Client: What chemical problem does this site pose?

Consultant: The target, a Clostridium acyl carrier-related protein of a peptide maturation system, offers a mostly helical surface mixing greasy and charged side chains. A binder must cover the former without stranding the latter away from water. All structures and binding effects here are computed, not measured.

Client: The target sequence is: MEAILEKTLDKQQVLDKLSEVIERRFNFSVKEISPSWENELILGSKFGFTPRELIYLFFEVQKEFNLRIPQEHILDGSFKTLAGIADSILQVYESEN

The starting nanobody, numbered sequentially rather than by an antibody scheme, is: QVQLQESGGGLVQAGGSLRLSCAASGRTFSIEIMGWFRQAPGKEREFVATILRDDDYTYYTDSVKGRFTISRDNAKNTVYLQMNSLKPDDTAVYYCAATSSPGFGFTSEDFYDYWGQGTQVTVSS

Structure prediction before any mutation:
């Protein structure tokens, strides 16, 4: 089962799922903040998440995608934008098959 | 002003178990994140596990996942680290850490404001 999803999952599908999770869990319509919402800084003024909301988002991502995000993604700052989160998800998903 | 005190360290044979405790005192209601770090001889202090105050969200370094469990008792202001299936590589001084500033840097020791004095865990083969 796990290997098949790699062939059908792309970055836009991940981004769409992320926006849905954020709307449902945090009651926040992320696609409305900017034409380039995926590249807005999550802690920036337009996105407006607090550090608490960002850390809770990290745990929600792990739950929603059934993944464990490695420490290096936390330490190198991949979770600054939704595009970065999507890249982390794709990278981890491929490595786990 | 938060003070942290670890306990429960000791000598144990490989395959055994220990439970570490970290009691917090002072202005503890503001603590958002608590965690455990460890430092083996000649190595840098490394992240082990963290727990958020709400929703019991936990995170572990790869080498302890499935063997260690972090938990908390808010009534006692105490965090625990249950360590099972211990290996000689787990030998280290274990430190409890806490911060009131939640954020994404929770695996970095620079993120934590308060530290205990450490408790020695020694796993013999």
């Amino acid at each position: 089962m796990e290997a098949i999803l790699e062939k059908t999952l792309d970055k836009q599908q991940v981004l769409d799922k992320l926006s849905e999770v954020i709307e449902r869990r945090f009651n926040f319509s992320v696609k409305e903040i900017s034409p380039s919402w995926e590249n807005e800084l999550i802690l920036g003024s337009k996105f407006g998440f607090t550090p608490r909301e960002l850390i809770y988002l990290f745990f929600e991502v792990q739950k929603e995608f059934n993944l464990r995000i490695p420490q290096e993604h936390i330490l190198d700052g991949s979770f600054k934008t939704l595009a970065g989160i999507a890249d982390s998800i794709l990278q981890v998903y491929e490595s786990e098959n | 002003q938060v003070q942290l005190q670890e306990s429960g360290g000791g000598l144990v044979q490989a395959g055994g178990s220990l439970r570490l405790s970290c009691a917090a005192s002072g202005r503890t209601f503001s603590i958002e994140i608590m965690g455990w770090f460890r430092q083996a001889p000649g190595k840098e202090r490394e992240f082990v596990a963290t727990i958020l105050r709400d929703d019991d969200y936990t995170y572990y370094t790869d080498s302890v996942k499935g063997r260690f469990t972090i938990s908390r008792d808010n009534a006692k202001n105490t965090v625990y680290l249950q360590m099972n299936s211990l290996k000689p590589d787990d030998t280290a001084v274990y430190y409890c850490a806490a911060t009131s500033s939640p954020g994404f840097g929770f695996t970095s020791e620079d993120f934590y404001d308060y530290w205990g004095q450490g408790t020695q865990v020694t796993v013999s083969s």

What does Leu52Met + Asp55Tyr do in the binder's CDR2?

Consultant: The start has no reliable pose, so neither old residue has known partners. Computed binding goes down, and the variant's placement is too uncertain to explain why.

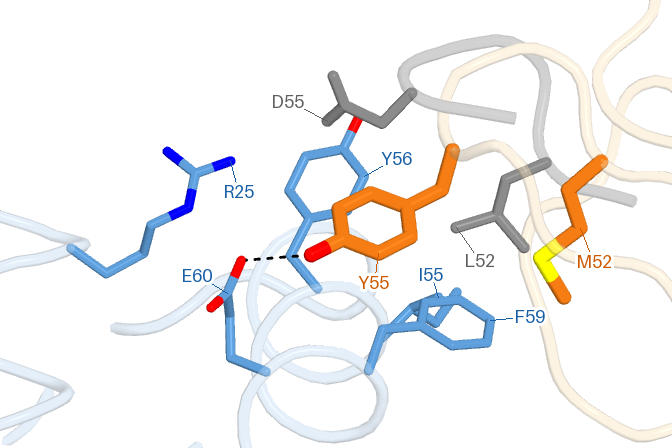
Leu52Met + Asp55Tyr near target Ile55, Tyr56 and Phe59, with old side chains gray, new ones orange and the target blue. Here and below, any dashes link polar atoms that lie close in one sampled model; the text counts only contacts that most of the models share.

Client: And Phe104Gly + Thr107Trp, in CDR3?

Consultant: Again, no starting contacts can be assigned. The calculation disfavors the pair, and the pose stays unsettled.

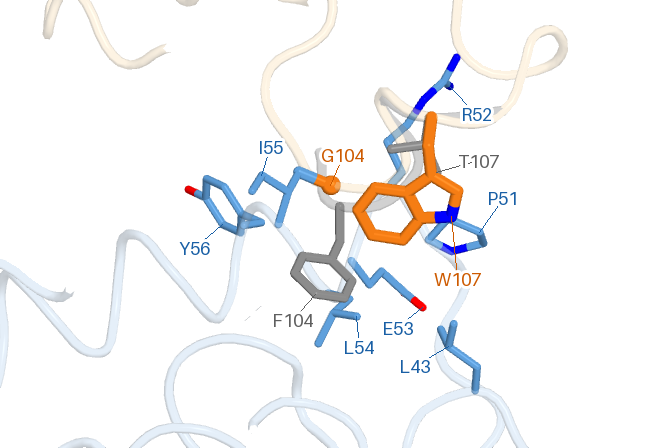
Phe104Gly + Thr107Trp near target Arg52, Leu54 and Ile55, with the old binder laid onto the new pose.

Client: What about Ser108Leu?

Consultant: This CDR3 serine has no established partner. Leucine is predicted to diminish binding, and the added grease brings no dependable pose.

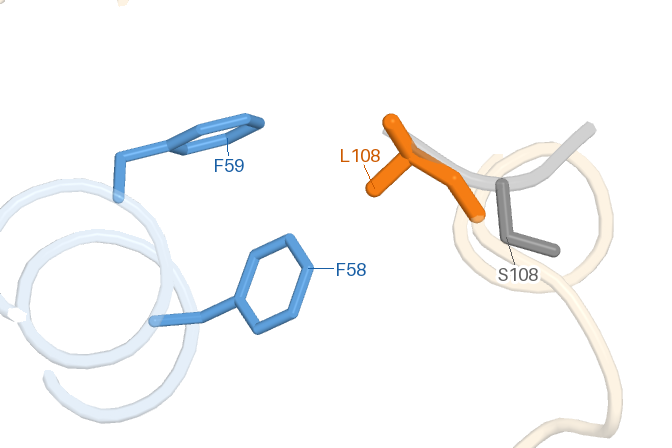
Ser108Leu near target Phe58 and Phe59, with the old binder laid onto the new pose.

Client: Ile33Ser, in CDR1?

Consultant: What the isoleucine touches is unknown. Computed binding goes down, with no trustworthy contacts to explain it. The start remains the reference, our best design so far.

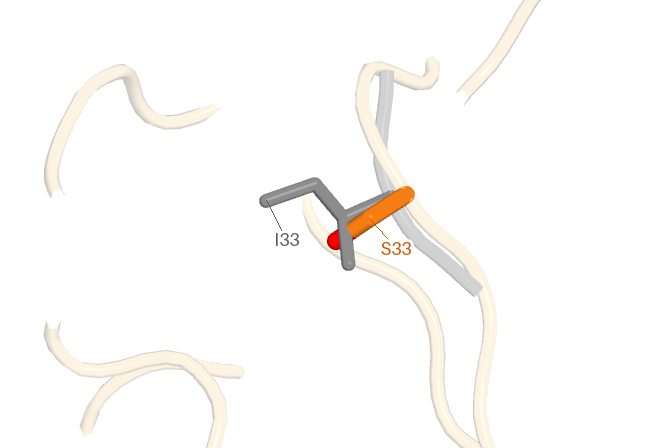
Ile33Ser, with the old binder laid onto the new pose and no target residue close enough to draw.

Client: How does Asp55Gln fare?

Consultant: The aspartate has no defined contacts. This mutation is predicted to boost binding and becomes the reference, which now has a definable interface. Gln55 itself makes no consistent target contact here, so removing a negative charge may help indirectly.

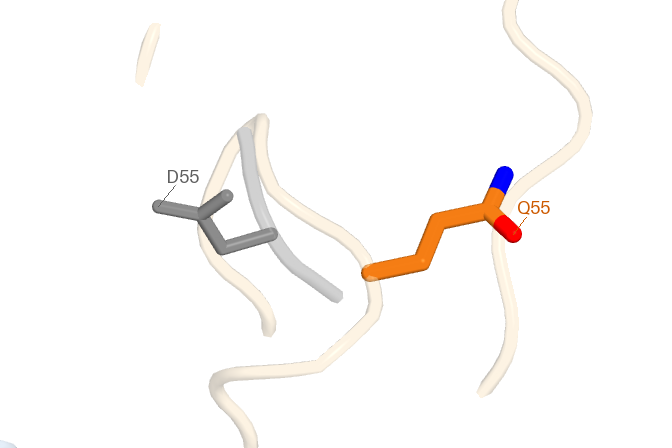
Asp55Gln, with the old binder laid onto the new pose and no target residue close enough to draw.

Client: Tyr57Asn + Phe104Tyr?

Consultant: Binder Tyr57 rests against target Tyr56 and Phe59 and hydrogen-bonds to target Glu60. Binder Phe104 nestles among target Leu54, Phe58, Ile74 and Phe79. Computed binding goes down sharply, and the pose becomes unreliable. Losing a ring or burying a hydroxyl could each be responsible.

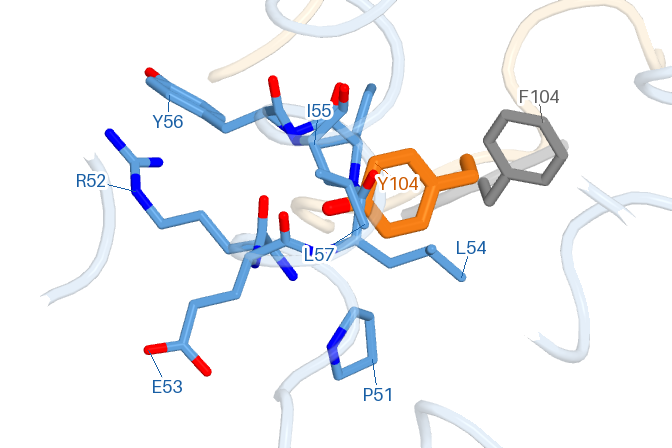
Phe104Tyr near target Leu54 and Ile55, with the variant laid onto the earlier pose.

Client: What happens with Glu32Leu + Leu52Ile?

Consultant: Binder Glu32 forms a salt bridge with target Arg52, while binder Leu52 lies against target Ile55, Tyr56 and Phe59. The pair is strongly disfavored by the calculation, leaving no clear pose. The missing charge may matter, as may isoleucine's different branching.

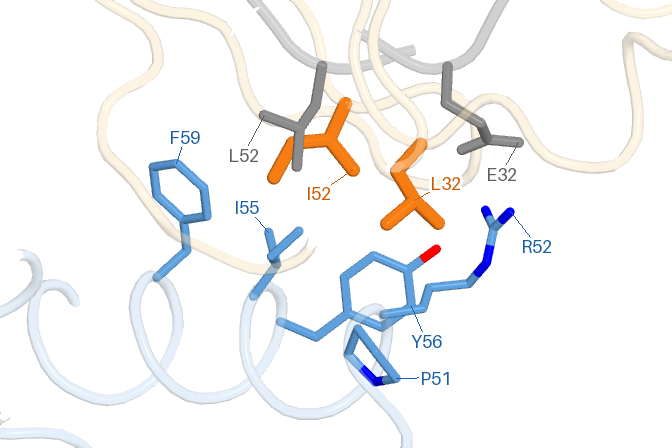
Glu32Leu + Leu52Ile near target Arg52, Ile55, Tyr56 and Phe59.

Client: And Thr58Phe?

Consultant: This CDR2 threonine only grazes target Phe59. Predicted binding is essentially unchanged, so the reference stands. The new ring is just as peripheral, which probably explains it, although binder Phe104 gains contact with target Ile55.

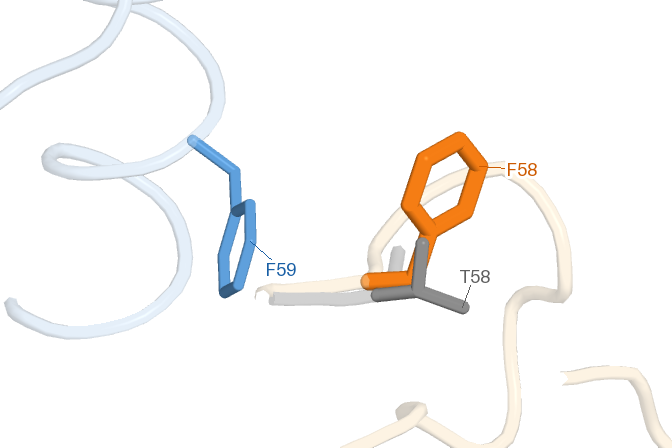
Thr58Phe beside target Phe59.

Client: What does Tyr57Arg do?

Consultant: It replaces the ring that meets target Tyr56, Phe59 and Glu60. The mutation is predicted to diminish binding greatly, and no dependable pose remains. Arginine could in principle pair with the glutamate, but apparently cannot replace the aromatic packing.

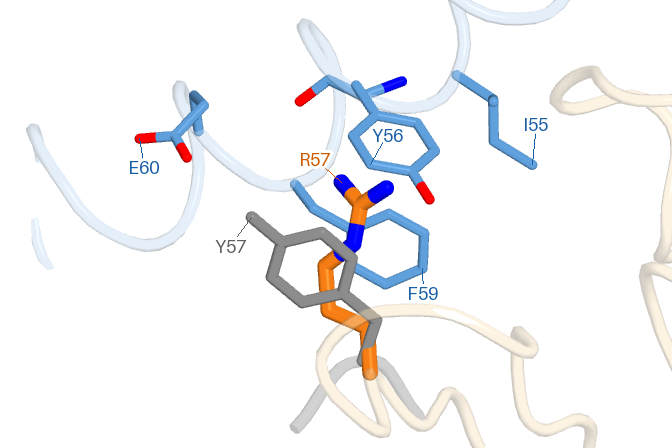
Tyr57Arg near target Tyr56, Phe59 and Glu60, with the variant laid onto the earlier pose.

Client: Pro102Asp + Phe106Tyr, in CDR3?

Consultant: Binder Pro102 leans on target Arg52, and binder Phe106 on target Phe58, Phe59 and Ile74. Computed binding goes down steeply, and the placement turns uncertain. Both mutations add polarity around a greasy patch, a plausible cost that cannot be pinned on either.

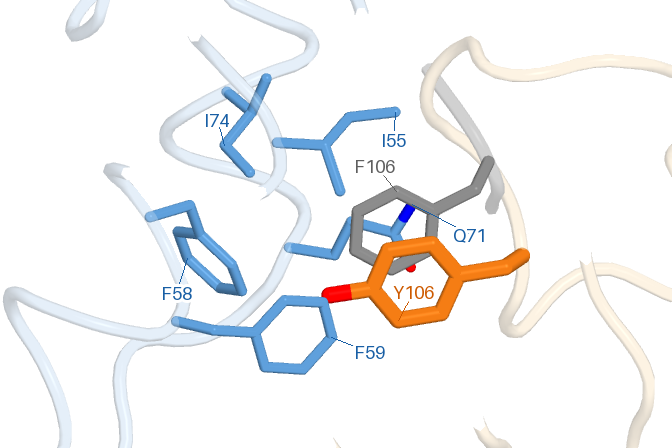
Phe106Tyr near target Phe58, Phe59 and Ile74.

Client: How about Gly105Arg?

Consultant: The glycine has no regular target partner. The calculation disfavors arginine, and the pose loses definition. Contacts do not explain this, though the loop may need glycine's small size or flexibility.

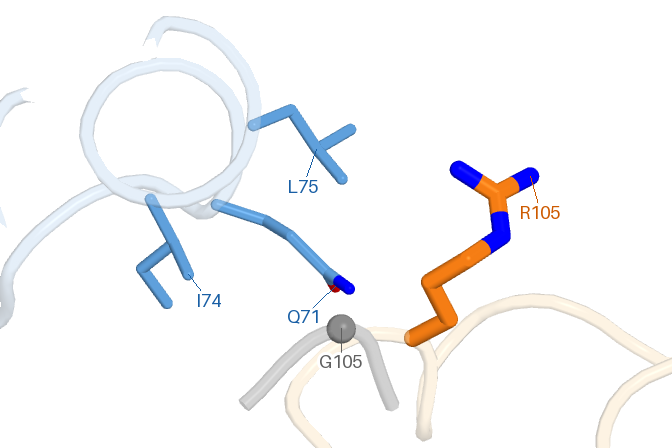
Gly105Arg near target Gln71, Ile74 and Leu75.

Client: And Tyr57His + Phe104Tyr?

Consultant: Binder Tyr57 covers target Tyr56 and Phe59 and bonds to Glu60, while binder Phe104 occupies the patch around target Leu54 and Phe79. Computed binding goes down heavily, without a reliable pose. Both variants with Tyr104 fare badly, casting suspicion on its hydroxyl, but both also alter binder position 57.

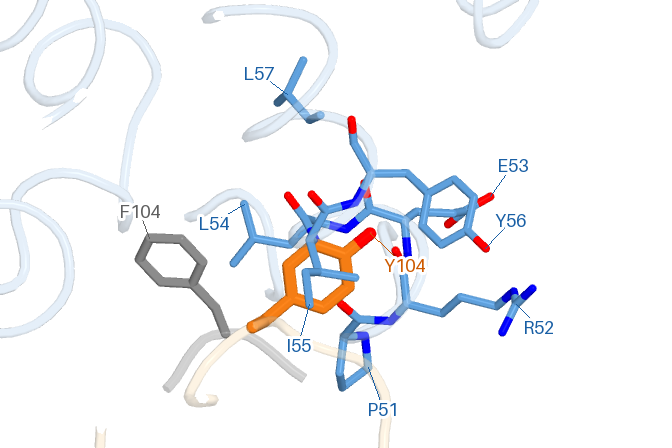
Phe104Tyr near target Leu54 and Ile55, with the variant laid onto the earlier pose.

Client: Thr107Arg?

Consultant: The threonine sits against target Gln71. Arginine is predicted to diminish binding severely, and the pose becomes doubtful. A long, charged side chain probably fits poorly near target Ile74 and Leu75.

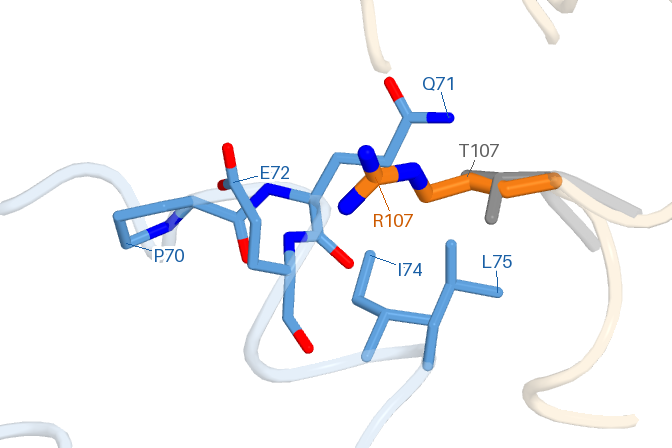
Thr107Arg near target Gln71, Ile74 and Leu75, with the variant laid onto the earlier pose.

Client: What about Pro102Ile + Phe104Leu?

Consultant: The proline touches target Arg52, and the phenylalanine target Leu54, Phe58, Ile74 and Phe79. Computed binding goes up greatly, making this the reference. Both new residues reach target Ile55 while keeping their old partners, except that Leu104 gives up Ile74. Binder Phe106 also leaves Ile74, and a like-charge approach between binder Lys65 and target Arg68 disappears. Aliphatic side chains may fit this helix more snugly, though the credit cannot be divided.

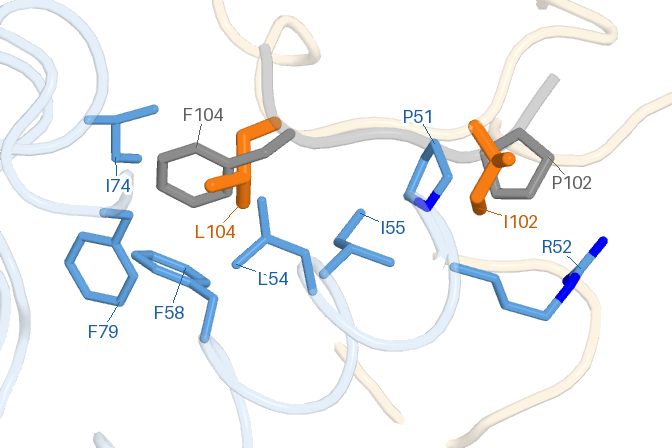
Pro102Ile + Phe104Leu among target Arg52, Leu54, Ile55, Phe58 and Phe79.

Client: Gln55Asp + Ile102Leu?

Consultant: In this reference, binder Gln55 rests on target Tyr56, and binder Ile102 on target Arg52 and Ile55. The pair is disfavored by the calculation. Leu102 keeps both partners, whereas Asp55 merely brushes Tyr56. That points tentatively to aspartate, consistent with the earlier gain on removing it.

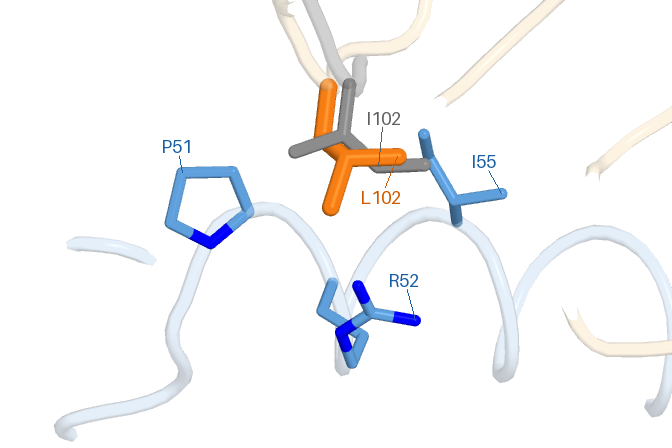
Ile102Leu beside target Pro51, Arg52 and Ile55.

Client: How does Thr107Val + Ser108Leu do?

Consultant: The threonine contacts target Gln71, and the serine has no lasting partner. Together the mutations are predicted to boost binding, and they join the reference. Val107 keeps Gln71, and both new residues meet target Leu75, likely extending the hydrophobic interface. Ser108Leu alone was disfavored in the starting design, so any benefit seems to depend on context.

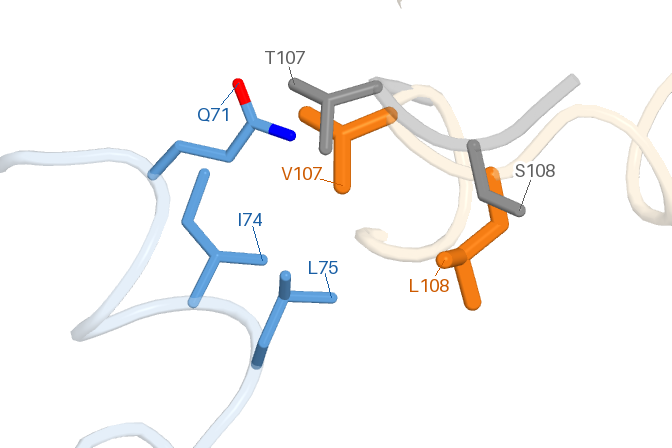
Thr107Val + Ser108Leu near target Gln71, Ile74 and Leu75.

Client: And Tyr57His + Ile102Leu?

Consultant: Binder Tyr57 engages target Tyr56, Phe59 and Glu60, and binder Ile102 target Arg52 and Ile55. Computed binding holds about level, so the reference stays. Leu102 retains its partners, and His57 keeps the aromatic contacts without the Glu60 hydrogen bond. Binder Asp54, Gln55 and Tyr59 lose contacts with target Arg52, Tyr56 and Phe59, respectively. The tolerance suggests that the ring matters more than that bond, and that Tyr104 hurt the earlier histidine variant, although the backgrounds differ.

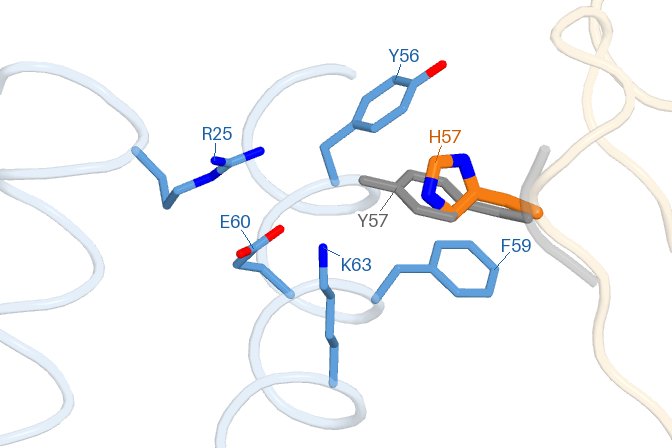
Tyr57His near target Tyr56, Phe59 and Glu60.

Client: Which design comes out best?

Consultant: The one carrying Asp55Gln + Pro102Ile + Phe104Leu + Thr107Val + Ser108Leu, with a confidently modelled interface and far better predicted binding than the start: QVQLQESGGGLVQAGGSLRLSCAASGRTFSIEIMGWFRQAPGKEREFVATILRDQDYTYYTDSVKGRFTISRDNAKNTVYLQMNSLKPDDTAVYYCAATSSIGLGFVLEDFYDYWGQGTQVTVSS

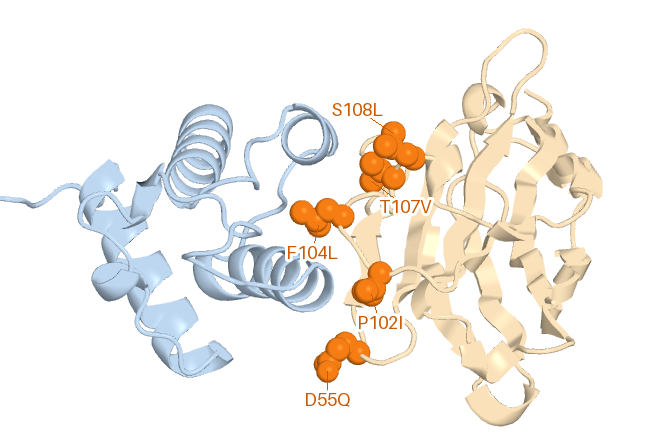
The final complex, with the target pale blue, the binder pale orange and side chains that differ from the start as orange spheres.

Client: So what does this target want from a binder?

Consultant: The predictions favor a hydrophobic CDR3: isoleucine or leucine at 102, Leu104 and Phe106 over the patch formed by target Leu54, Ile55, Phe58, Phe59 and Phe79, with Val107 and Leu108 reaching target Leu75. In CDR2 they favor neutral Gln55 and a ring at 57, alongside Leu52, against target Tyr56 and Phe59.

Polar contacts frame this modelled core. Binder Glu32 and Asp54 pair with target Arg52, and binder Asp62 with target Arg68. Binder Tyr59 lies on target Phe58 and hydrogen-bonds to target Arg68 and nearby backbone.

The calculations argue against arginine at binder positions 57, 105 and 107, and against aspartate at 55. More tentatively, since these changes come only in pairs, they discourage removing binder Glu32 or adding polar groups at 102, 104 and 106.